# Sequence changes in a minibinder against a bacterial CRM domain-containing protein

The target is a bacterial CRM domain-containing protein.

Target sequence: MTGKQKRHLRTMAHTLKPVVNLGKHGLSSETKNEIDTQLLEHELIKLKVLDSCPISKKECADLLKQENSLEVVQIIGKTLTLYCPHPEEPKIELPSA

Starting binder sequence: SDDDDPNETPRERRIRRLRKEANGHLFMIRILVLVMKRKVKKMIKEGKSGEEIAEAVKEILKQMEEHLKEAIEYIKEMAAQ

Predicted complex (target, then binder):
């Protein structure tokens, strides 16, 4: 993904509210399933890393980046912005490279 | 935002990249499972026949199978490193 495409997604994400909180269970299987569900529904989402989360936002981002089809678009404050286009019906159009 | 380990050998880097590719295909399989569940639920609500639902499921299962085959090939390549 190009820097231009990431900037486009960051602009779109500016007004979004976090839809998943990472709490004391961190990136549990239940939390990962909720993230998958929200990505499928919205393609572009925000996560909030709560103080109770046993892993840092950087560690969360590193774990999520291990998946080629998932992009960590922004890490700011306690928030991670994630992007995954719908496999059949992508809704977000990215600028060309 | 990646390959920031200066102590990583060329072999370790190759394995990391192969694992990332395999994980990408496994992630897509998880997403396709959700797509399938939602599509079946929607088709049932719309009164579609069992035959129509089975055909839609088969198409999604074919996509999942393609991802699984790709993931397996990357895993085999990692083992050969």
């Amino acid at each position: 993904m190009t820097g231009k495409q990431k900037r486009h997604l960051r602009t779109m994400a500016h007004t979004l509210k976090p839809v998943v909180n990472l709490g004391k269970h961190g990136l549990s299987s239940e939390t990962k399933n909720e993230i998958d569900t929200q990505l499928l529904e919205h393609e572009l989402i925000k996560l909030k890393v709560l103080d109770s989360c046993p892993i840092s936002k950087k560690e969360c981002a590193d774990l999520l980046k291990q998946e080629n089809s998932l992009e960590v678009v922004q890490i700011i404050g306690k928030t991670l912005t994630l992007y995954c286009p719908h496999p059949e019906e992508p809704k977000i159009e990215l600028p060309s490279a | 935002s990646d390959d920031d380990d200066p102590n990583e050998t060329p072999r370790e880097r190759r394995i990391r990249r192969l694992r990332k590719e395999a994980n990408g295909h496994l992630f897509m399989i998880r997403i396709l499972v959700l797509v399938m569940k939602r599509k079946v639920k929607k088709m049932i609500k719309e009164g579609k026949s069992g035959e129509e639902i089975a055909e839609a499921v088969k198409e999604i299962l074919k996509q999942m199978e393609e991802h699984l085959k790709e993931a397996i090939e990357y895993i085999k390549e990692m083992a050969a490193q």

All structures and binding effects described here are computed, and experiments would be needed to confirm them.

Variant 1. The starting binder is the initial reference. Its first helix receives methionine in place of Phe27, which lies against target Glu67, Ser69, Leu70 and Cys84, and serine in place of Leu34, which rests on target Asp36. The modelled interaction gets weaker, and the reference stands. No reliable binding arrangement emerges. Lost nonpolar contact may be responsible, but the two effects cannot be separated.

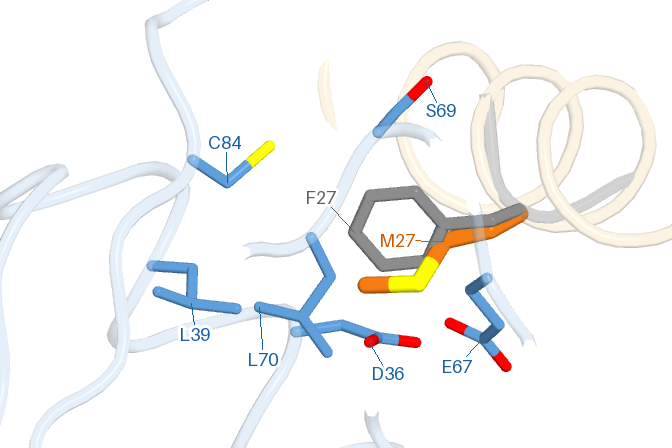
Methionine in place of Phe27, overlaid on the reference pose near target Glu67, Ser69, Leu70 and Cys84, with the old side chain gray, the new one orange and target residues blue. Only one of the repeated predictions is pictured each time, with dashes for its possible hydrogen bonds; the text counts only contacts that most of the models share.

Variant 2. Isoleucine goes in place of Lys20, alanine in place of Leu34 and, in the second helix, glycine in place of Gln63. The old residues respectively touch target Asn68, touch Asp36 and hydrogen-bond to Glu88. The variant comes out behind in the prediction and is dropped. Its placement is uncertain; trimming contact side chains in both helices could contribute.

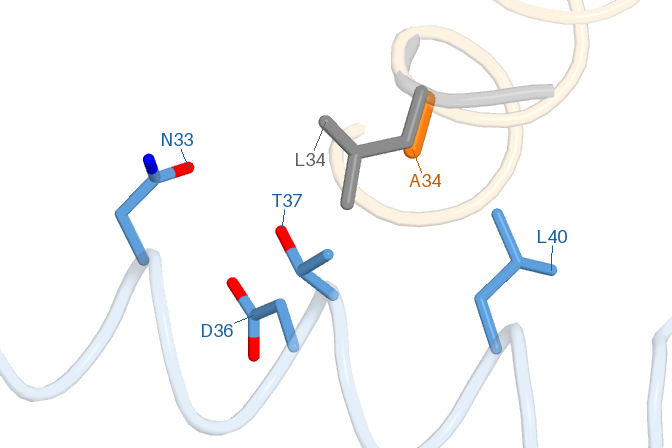
Alanine in place of Leu34, overlaid on the reference pose near target Asp36, Thr37 and Leu40.

Variant 3. The second helix takes valine in place of Ile60, which only grazes target Glu88. Predicted affinity is essentially unchanged, and the reference is retained. Valine grazes the same residue, so the missing methyl group probably matters little. A salt bridge appears between binder Lys39 and target Glu88 without evident benefit.

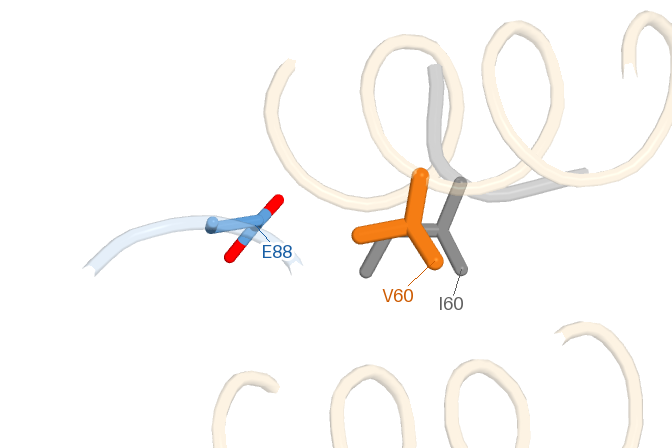
Valine in place of Ile60, beside target Glu88.

Variant 4. The binder's N-terminal loop carries tryptophan in place of Ser1, which brushes target Lys65. This is expected to reduce affinity and is not kept. The binder cannot be positioned with confidence, and so marginal an original contact does not explain why.

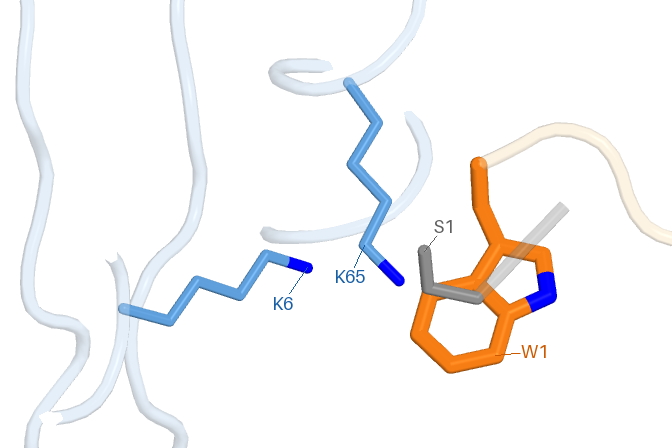
Tryptophan in place of Ser1, overlaid on the reference pose near target Lys6 and Lys65.

Variant 5. This has leucine in place of Gly24, tyrosine in place of Arg38 and aspartate in place of Gln63. Gly24, in the first helix, skims target Glu67 to Ser69; Arg38 lies on target Leu40 and forms a salt bridge with Glu41; Gln63 hydrogen-bonds to target Glu88. The modelled interaction weakens, and the changes are discarded. No dependable pose is found. Crowding at position 24, the lost salt bridge and a negative charge near Glu88 are all possible causes.

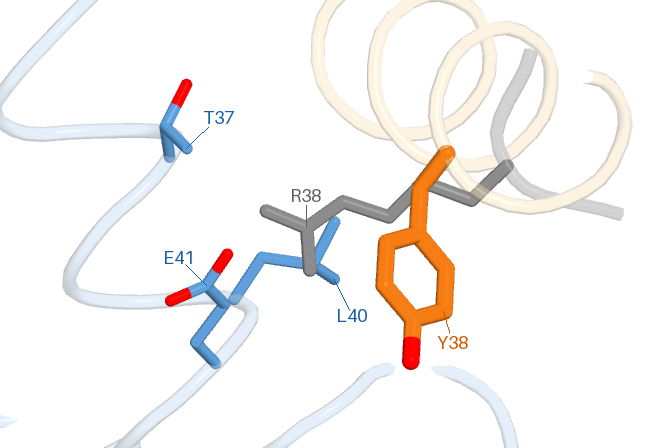
Tyrosine in place of Arg38, with target Thr37, Leu40 and Glu41.

Variant 6. The first helix has alanine in place of Glu21, which hydrogen-bonds to target Asn68, and tyrosine in place of Val35, which touches target Leu40. The second has lysine in place of Glu59, which makes no lasting contact. The variant comes out ahead in the prediction and becomes the reference. Tyr35 keeps Leu40, reaches target His86, Pro87 and Glu88, and hydrogen-bonds to Glu88. Lys59 approaches Glu88 and binder Lys39 pairs with it, while the contacts of binder positions 21 and 28 with Asn68 and Pro87 lapse. The ring's reach and a better charge match may both help, though neither is tested alone.

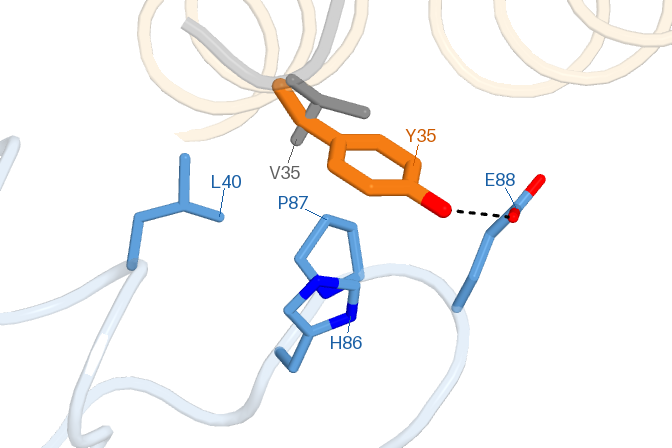
Tyrosine in place of Val35, with target Leu40, His86, Pro87 and Glu88.

Variant 7. The single change is asparagine in place of Phe27, whose ring now contacts target Glu67, Asn68, Leu70 and Cys84. The modelled interaction gets much weaker, so phenylalanine stays. No reliable pose results. A small polar amide is probably a poor partner for the nonpolar Leu70 and Cys84.

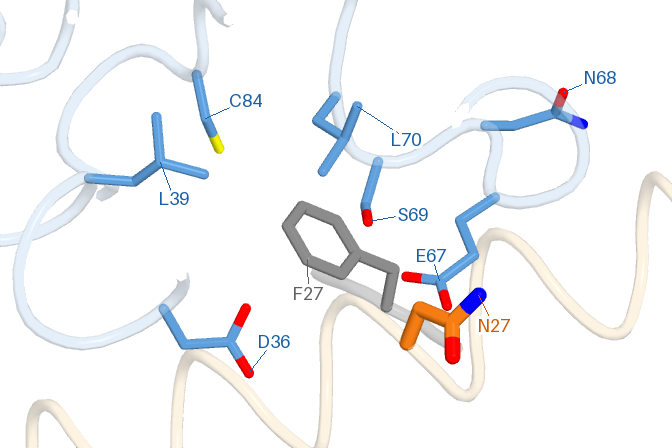
Asparagine in place of Phe27, with target Glu67, Asn68, Leu70 and Cys84.

Variant 8. The binder receives leucine in place of Ile31, a first-helix residue touching target Asp36 and Pro87, and lysine in place of Gln63, the hydrogen-bond partner of target Glu88. The pair is expected to enhance affinity and is carried forward. Leu31 keeps the same neighbours, and Lys63 forms a salt bridge with Glu88. Binder Met28 regains Pro87, although Tyr35 loses it and the polar links from Tyr35 and Lys39 to Glu88 disappear. Charge pairing at position 63 plausibly helps, but leucine's different shape may too.

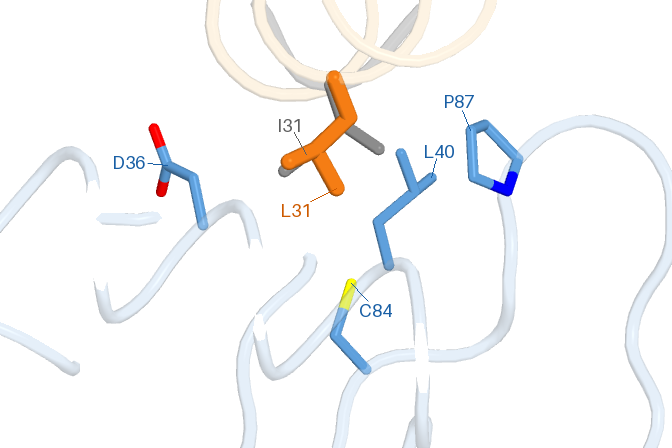
Leucine in place of Ile31, with target Asp36, Leu40, Cys84 and Pro87.

Variant 9. The first helix takes glutamate in place of Lys20, histidine in place of Met28 and tyrosine in place of Leu31. Lys20 touches target Asn68, Met28 touches Pro87, and Leu31 touches Asp36 and Pro87. The variant falls far behind in the prediction and is set aside. Tyr31 adds contacts with target Leu39, Leu40 and Cys84 and hydrogen-bonds to the Leu40 backbone. However, Glu20 and His28 disengage, binder Phe27 leaves Cys84, and the Lys63 salt bridge breaks. The local gains apparently do not offset these losses.

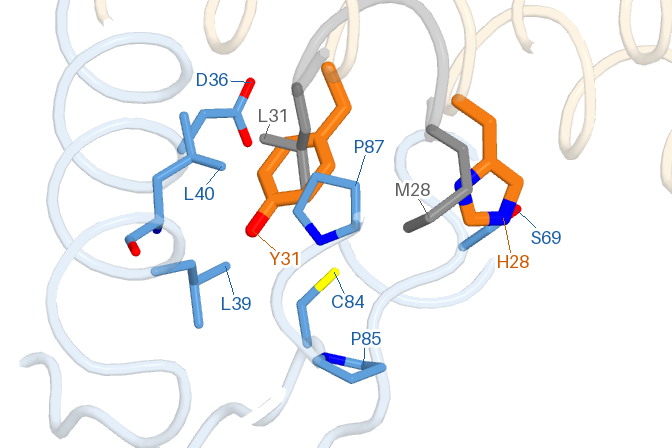
Tyrosine in place of Leu31 and histidine in place of Met28, with target Asp36, Leu39, Leu40, Cys84 and Pro87.

Variant 10. Here leucine stands in place of Phe27, which touches target Ser69 and Cys84 in the current reference. The modelled interaction gets stronger, and this becomes the reference. Leu27 fits against target Glu67, Leu70 and Cys84. Binder Lys20 gains contact with target Gln66 and a backbone hydrogen bond to Asn68, and binder Asn23 meets Glu67, while Leu34 leaves target Thr37 and Leu40. A compact nonpolar side chain may let this end of the helix settle closer.

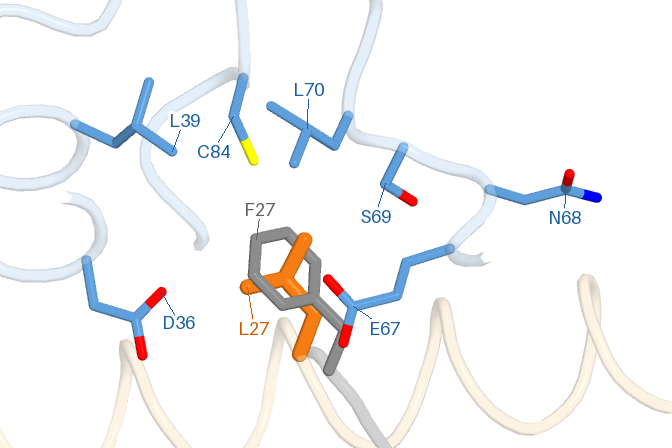
Leucine in place of Phe27, with target Glu67, Ser69, Leu70 and Cys84.

Variant 11. This combines tyrosine in place of Lys20, tryptophan in place of Met28 and methionine in place of Lys63. Lys20 engages target Gln66 and Asn68, Met28 rests on Pro87, and Lys63 bonds to the Pro87 backbone and Glu88. A large reduction in affinity is expected, and the reference stands. The pose is unresolved. Methionine cannot reproduce lysine's polar bonds, and the new rings may be too bulky.

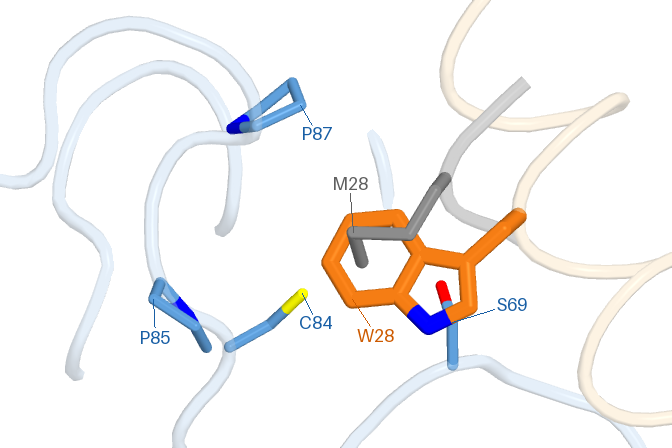
Tryptophan in place of Met28, with target Ser69, Cys84, Pro85 and Pro87.

Variant 12. The changes are glycine in place of Asp2, alanine in place of Leu31 and isoleucine in place of Tyr35. Asp2, in the terminal loop, has no stable partner. Leu31 touches target Asp36, Leu40 and Pro87; Tyr35 touches Leu40, His86, Glu88 and Glu89, hydrogen-bonding to the last. The modelled interaction is far weaker, and nothing is kept. No trustworthy pose remains, perhaps because the shorter side chains leave the area between Leu40 and Pro87 poorly covered.

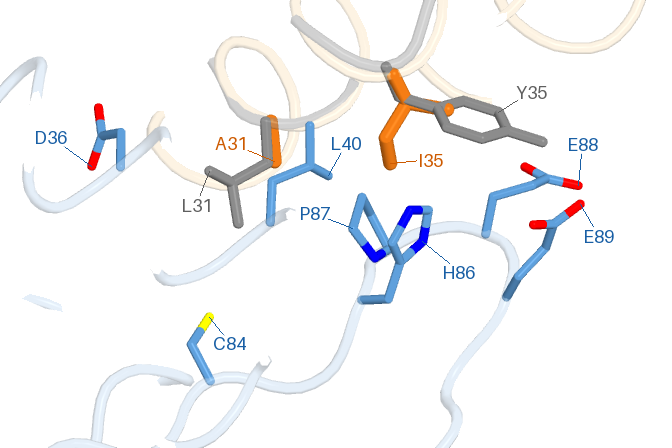
Isoleucine in place of Tyr35 and alanine in place of Leu31, overlaid on the reference pose near target Leu40, His86, Pro87 and Glu89.

Variant 13. The first helix carries histidine in place of Ala21, which is in faint contact with target Asn68. The variant comes out level in the prediction, and alanine stays. His21 hydrogen-bonds to Asn68, but a bond at the interface's edge may offer little over bonding to water.

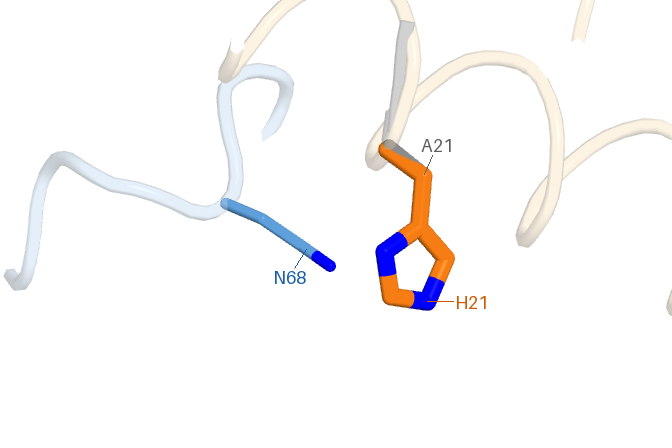
Histidine in place of Ala21, beside target Asn68.

Variant 14. This has glutamate in place of Pro6, arginine in place of Lys20 and glutamate in place of Ala21. Pro6 is a loop residue without steady contacts; Lys20 engages target Gln66 and Asn68, and Ala21 grazes Asn68. The set is expected to reduce affinity and is dropped. None of the new residues holds a contact, and binder Asn23, Leu27 and Arg30 all lose target Glu67. Although Leu34 regains target Thr37 and Leu40, the helix seems to lift away from the Glu67 loop.

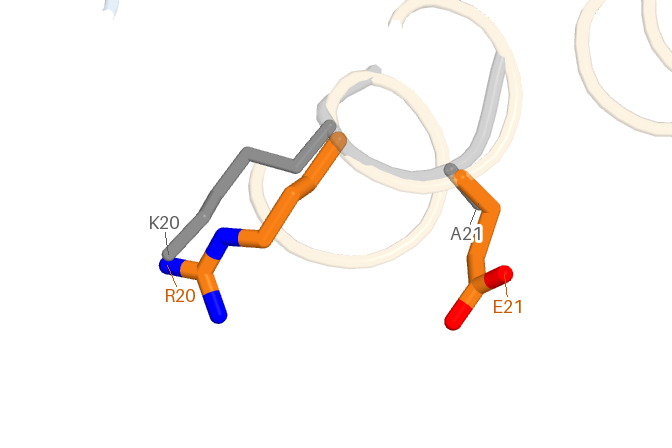
Arginine in place of Lys20 and glutamate in place of Ala21, with the old binder overlaid on the new pose and no target residue close enough to draw.

Variant 15. The first helix receives glutamate in place of Ala21, near target Asn68, and arginine in place of both Leu31 and Tyr35, which cover target Leu40 and the loop from His86 to Glu89. The prediction puts it far behind, leaving the reference intact. The complex cannot be modelled reliably. Despite acidic neighbours, charged groups probably suit the surface of Leu40 and Pro87 poorly.

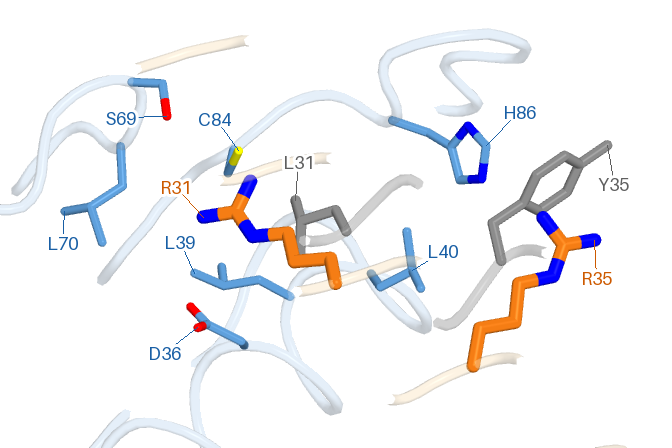
Arginine in place of Leu31 and Tyr35, with target Asp36, Leu39, Leu40, Cys84 and His86.

Variant 16. The first helix has isoleucine in place of Val33 and glutamate in place of Lys41, and the second has methionine in place of Glu70. None of these binder residues steadily touches the target. The modelled interaction strengthens, and all three changes enter the reference. The new residues also lack steady contacts, so the interface does not explain the gain; an effect on the binder's own fold is conceivable.

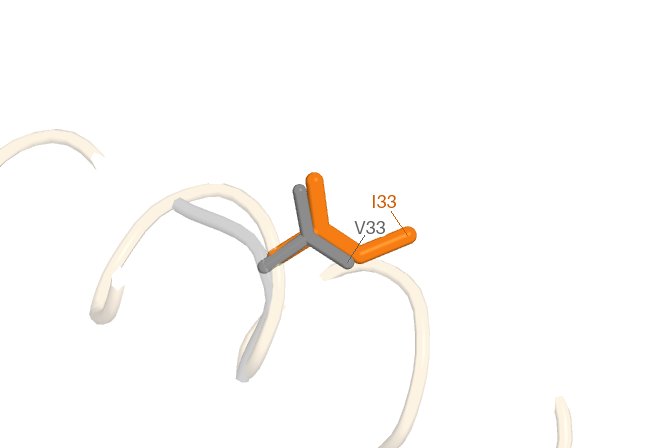
Isoleucine in place of Val33, with no target residue close enough to draw.

Variant 17. The first helix takes tyrosine in place of Leu27, glutamate in place of Arg30 and isoleucine in place of Leu32. Leu27 touches target Glu67, Leu70 and Cys84, Arg30 forms salt bridges with Asp36 and Glu67, and Leu32 touches Pro87. The changes are expected to reduce affinity greatly and are not kept. Ile32 retains Pro87, but Tyr27 leaves Leu70 and Cys84 and hydrogen-bonds to Asp36. Glu30 puts a negative charge beside Asp36, and binder Lys20 and Asn23 lose hydrogen bonds to the target loop. Repulsion and altered packing probably both contribute.

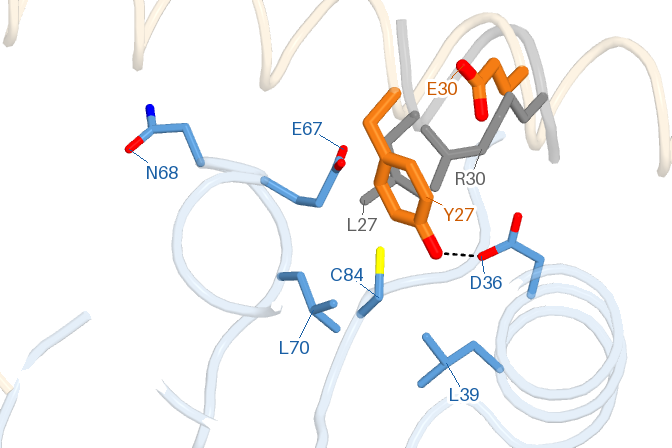
Tyrosine in place of Leu27 and glutamate in place of Arg30, with target Asp36, Glu67, Leu70 and Cys84.

Variant 18. The sole change is glutamine in place of Leu34, which rests on target Asp36. It comes out behind in the prediction, so leucine remains. Gln34 hydrogen-bonds to target Asn33 and Thr37, but these bonds apparently do not replace leucine's nonpolar contact, a reading consistent with the serine and alanine variants.

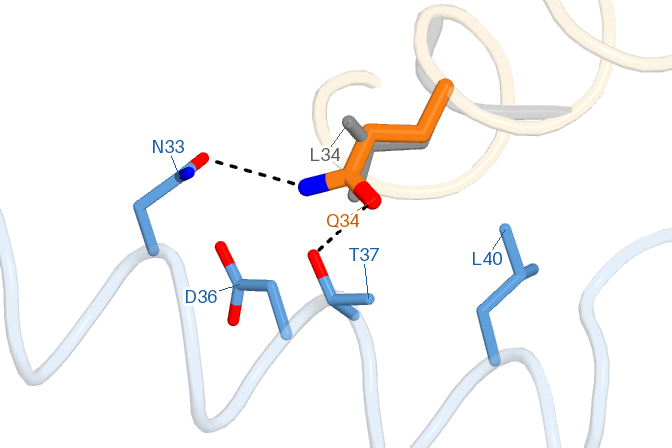
Glutamine in place of Leu34, with target Asn33, Asp36, Thr37 and Leu40.

Variant 19. The second helix carries valine in place of Ile75, which has no lasting target contact. The modelled interaction holds about steady, and the reference is retained. Val75 likewise stays clear of the target, which probably explains the tolerance; a new contact between binder Leu32 and target Glu88 brings no evident advantage.

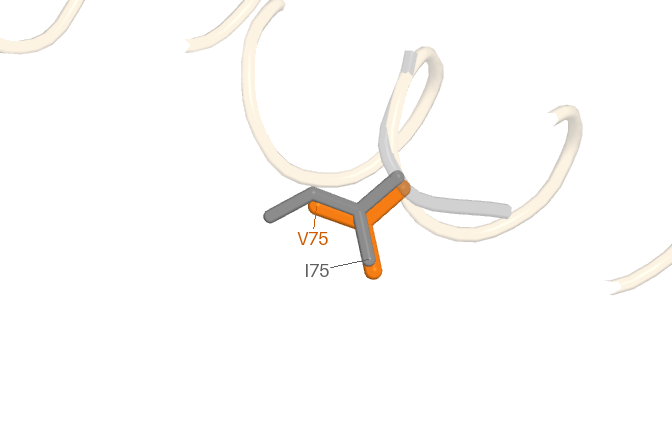
Valine in place of Ile75, with no target residue close enough to draw.

The best design overall is variant 16, which includes the changes from variants 6, 8 and 10. It comes out far ahead of the starting binder in the prediction, with a confidently modelled interface.

Final binder sequence: SDDDDPNETPRERRIRRLRKAANGHLLMIRLLILYMKRKVEKMIKEGKSGEEIAEAVKKILKKMEEHLKMAIEYIKEMAAQ

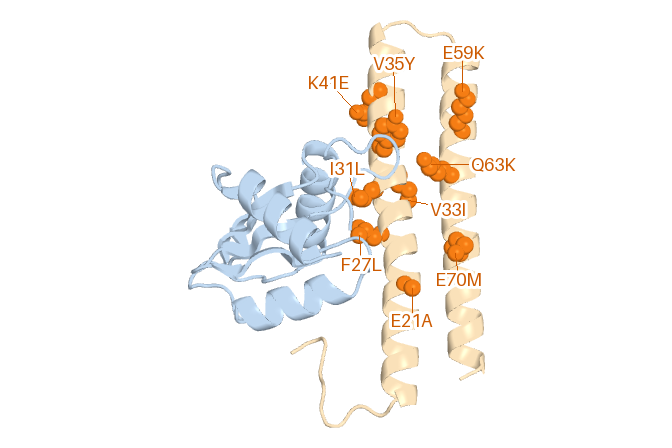
The final complex, with the target pale blue, the binder pale orange and side chains that differ from the start as orange spheres.

The predictions favor a nonpolar face on the binder's first helix, bordered by positive charges. Position 27 does best with leucine against target Leu70 and Cys84, and position 34 with leucine against Asp36. The favored design also covers target Pro87 with Met28, Leu31 and Leu32, and reaches from Leu40 to Glu89 with Tyr35. Binder Arg30 pairs with target Asp36 and Glu67, Arg38 with Glu41 and Lys63 with Glu88, while Lys20 and Asn23 hold the target backbone from Lys65 to Asn68. Support for most of these positions comes from contacts and combined changes.

The predictions most directly disfavor polar amides at binder positions 27 and 34, and tryptophan at position 1. Combined changes also caution against acidic residues at 30 or 63, bulky rings at 28, and small or charged residues at 31 and 35. An added hydrogen bond does not by itself raise predicted affinity, particularly when it replaces nonpolar packing.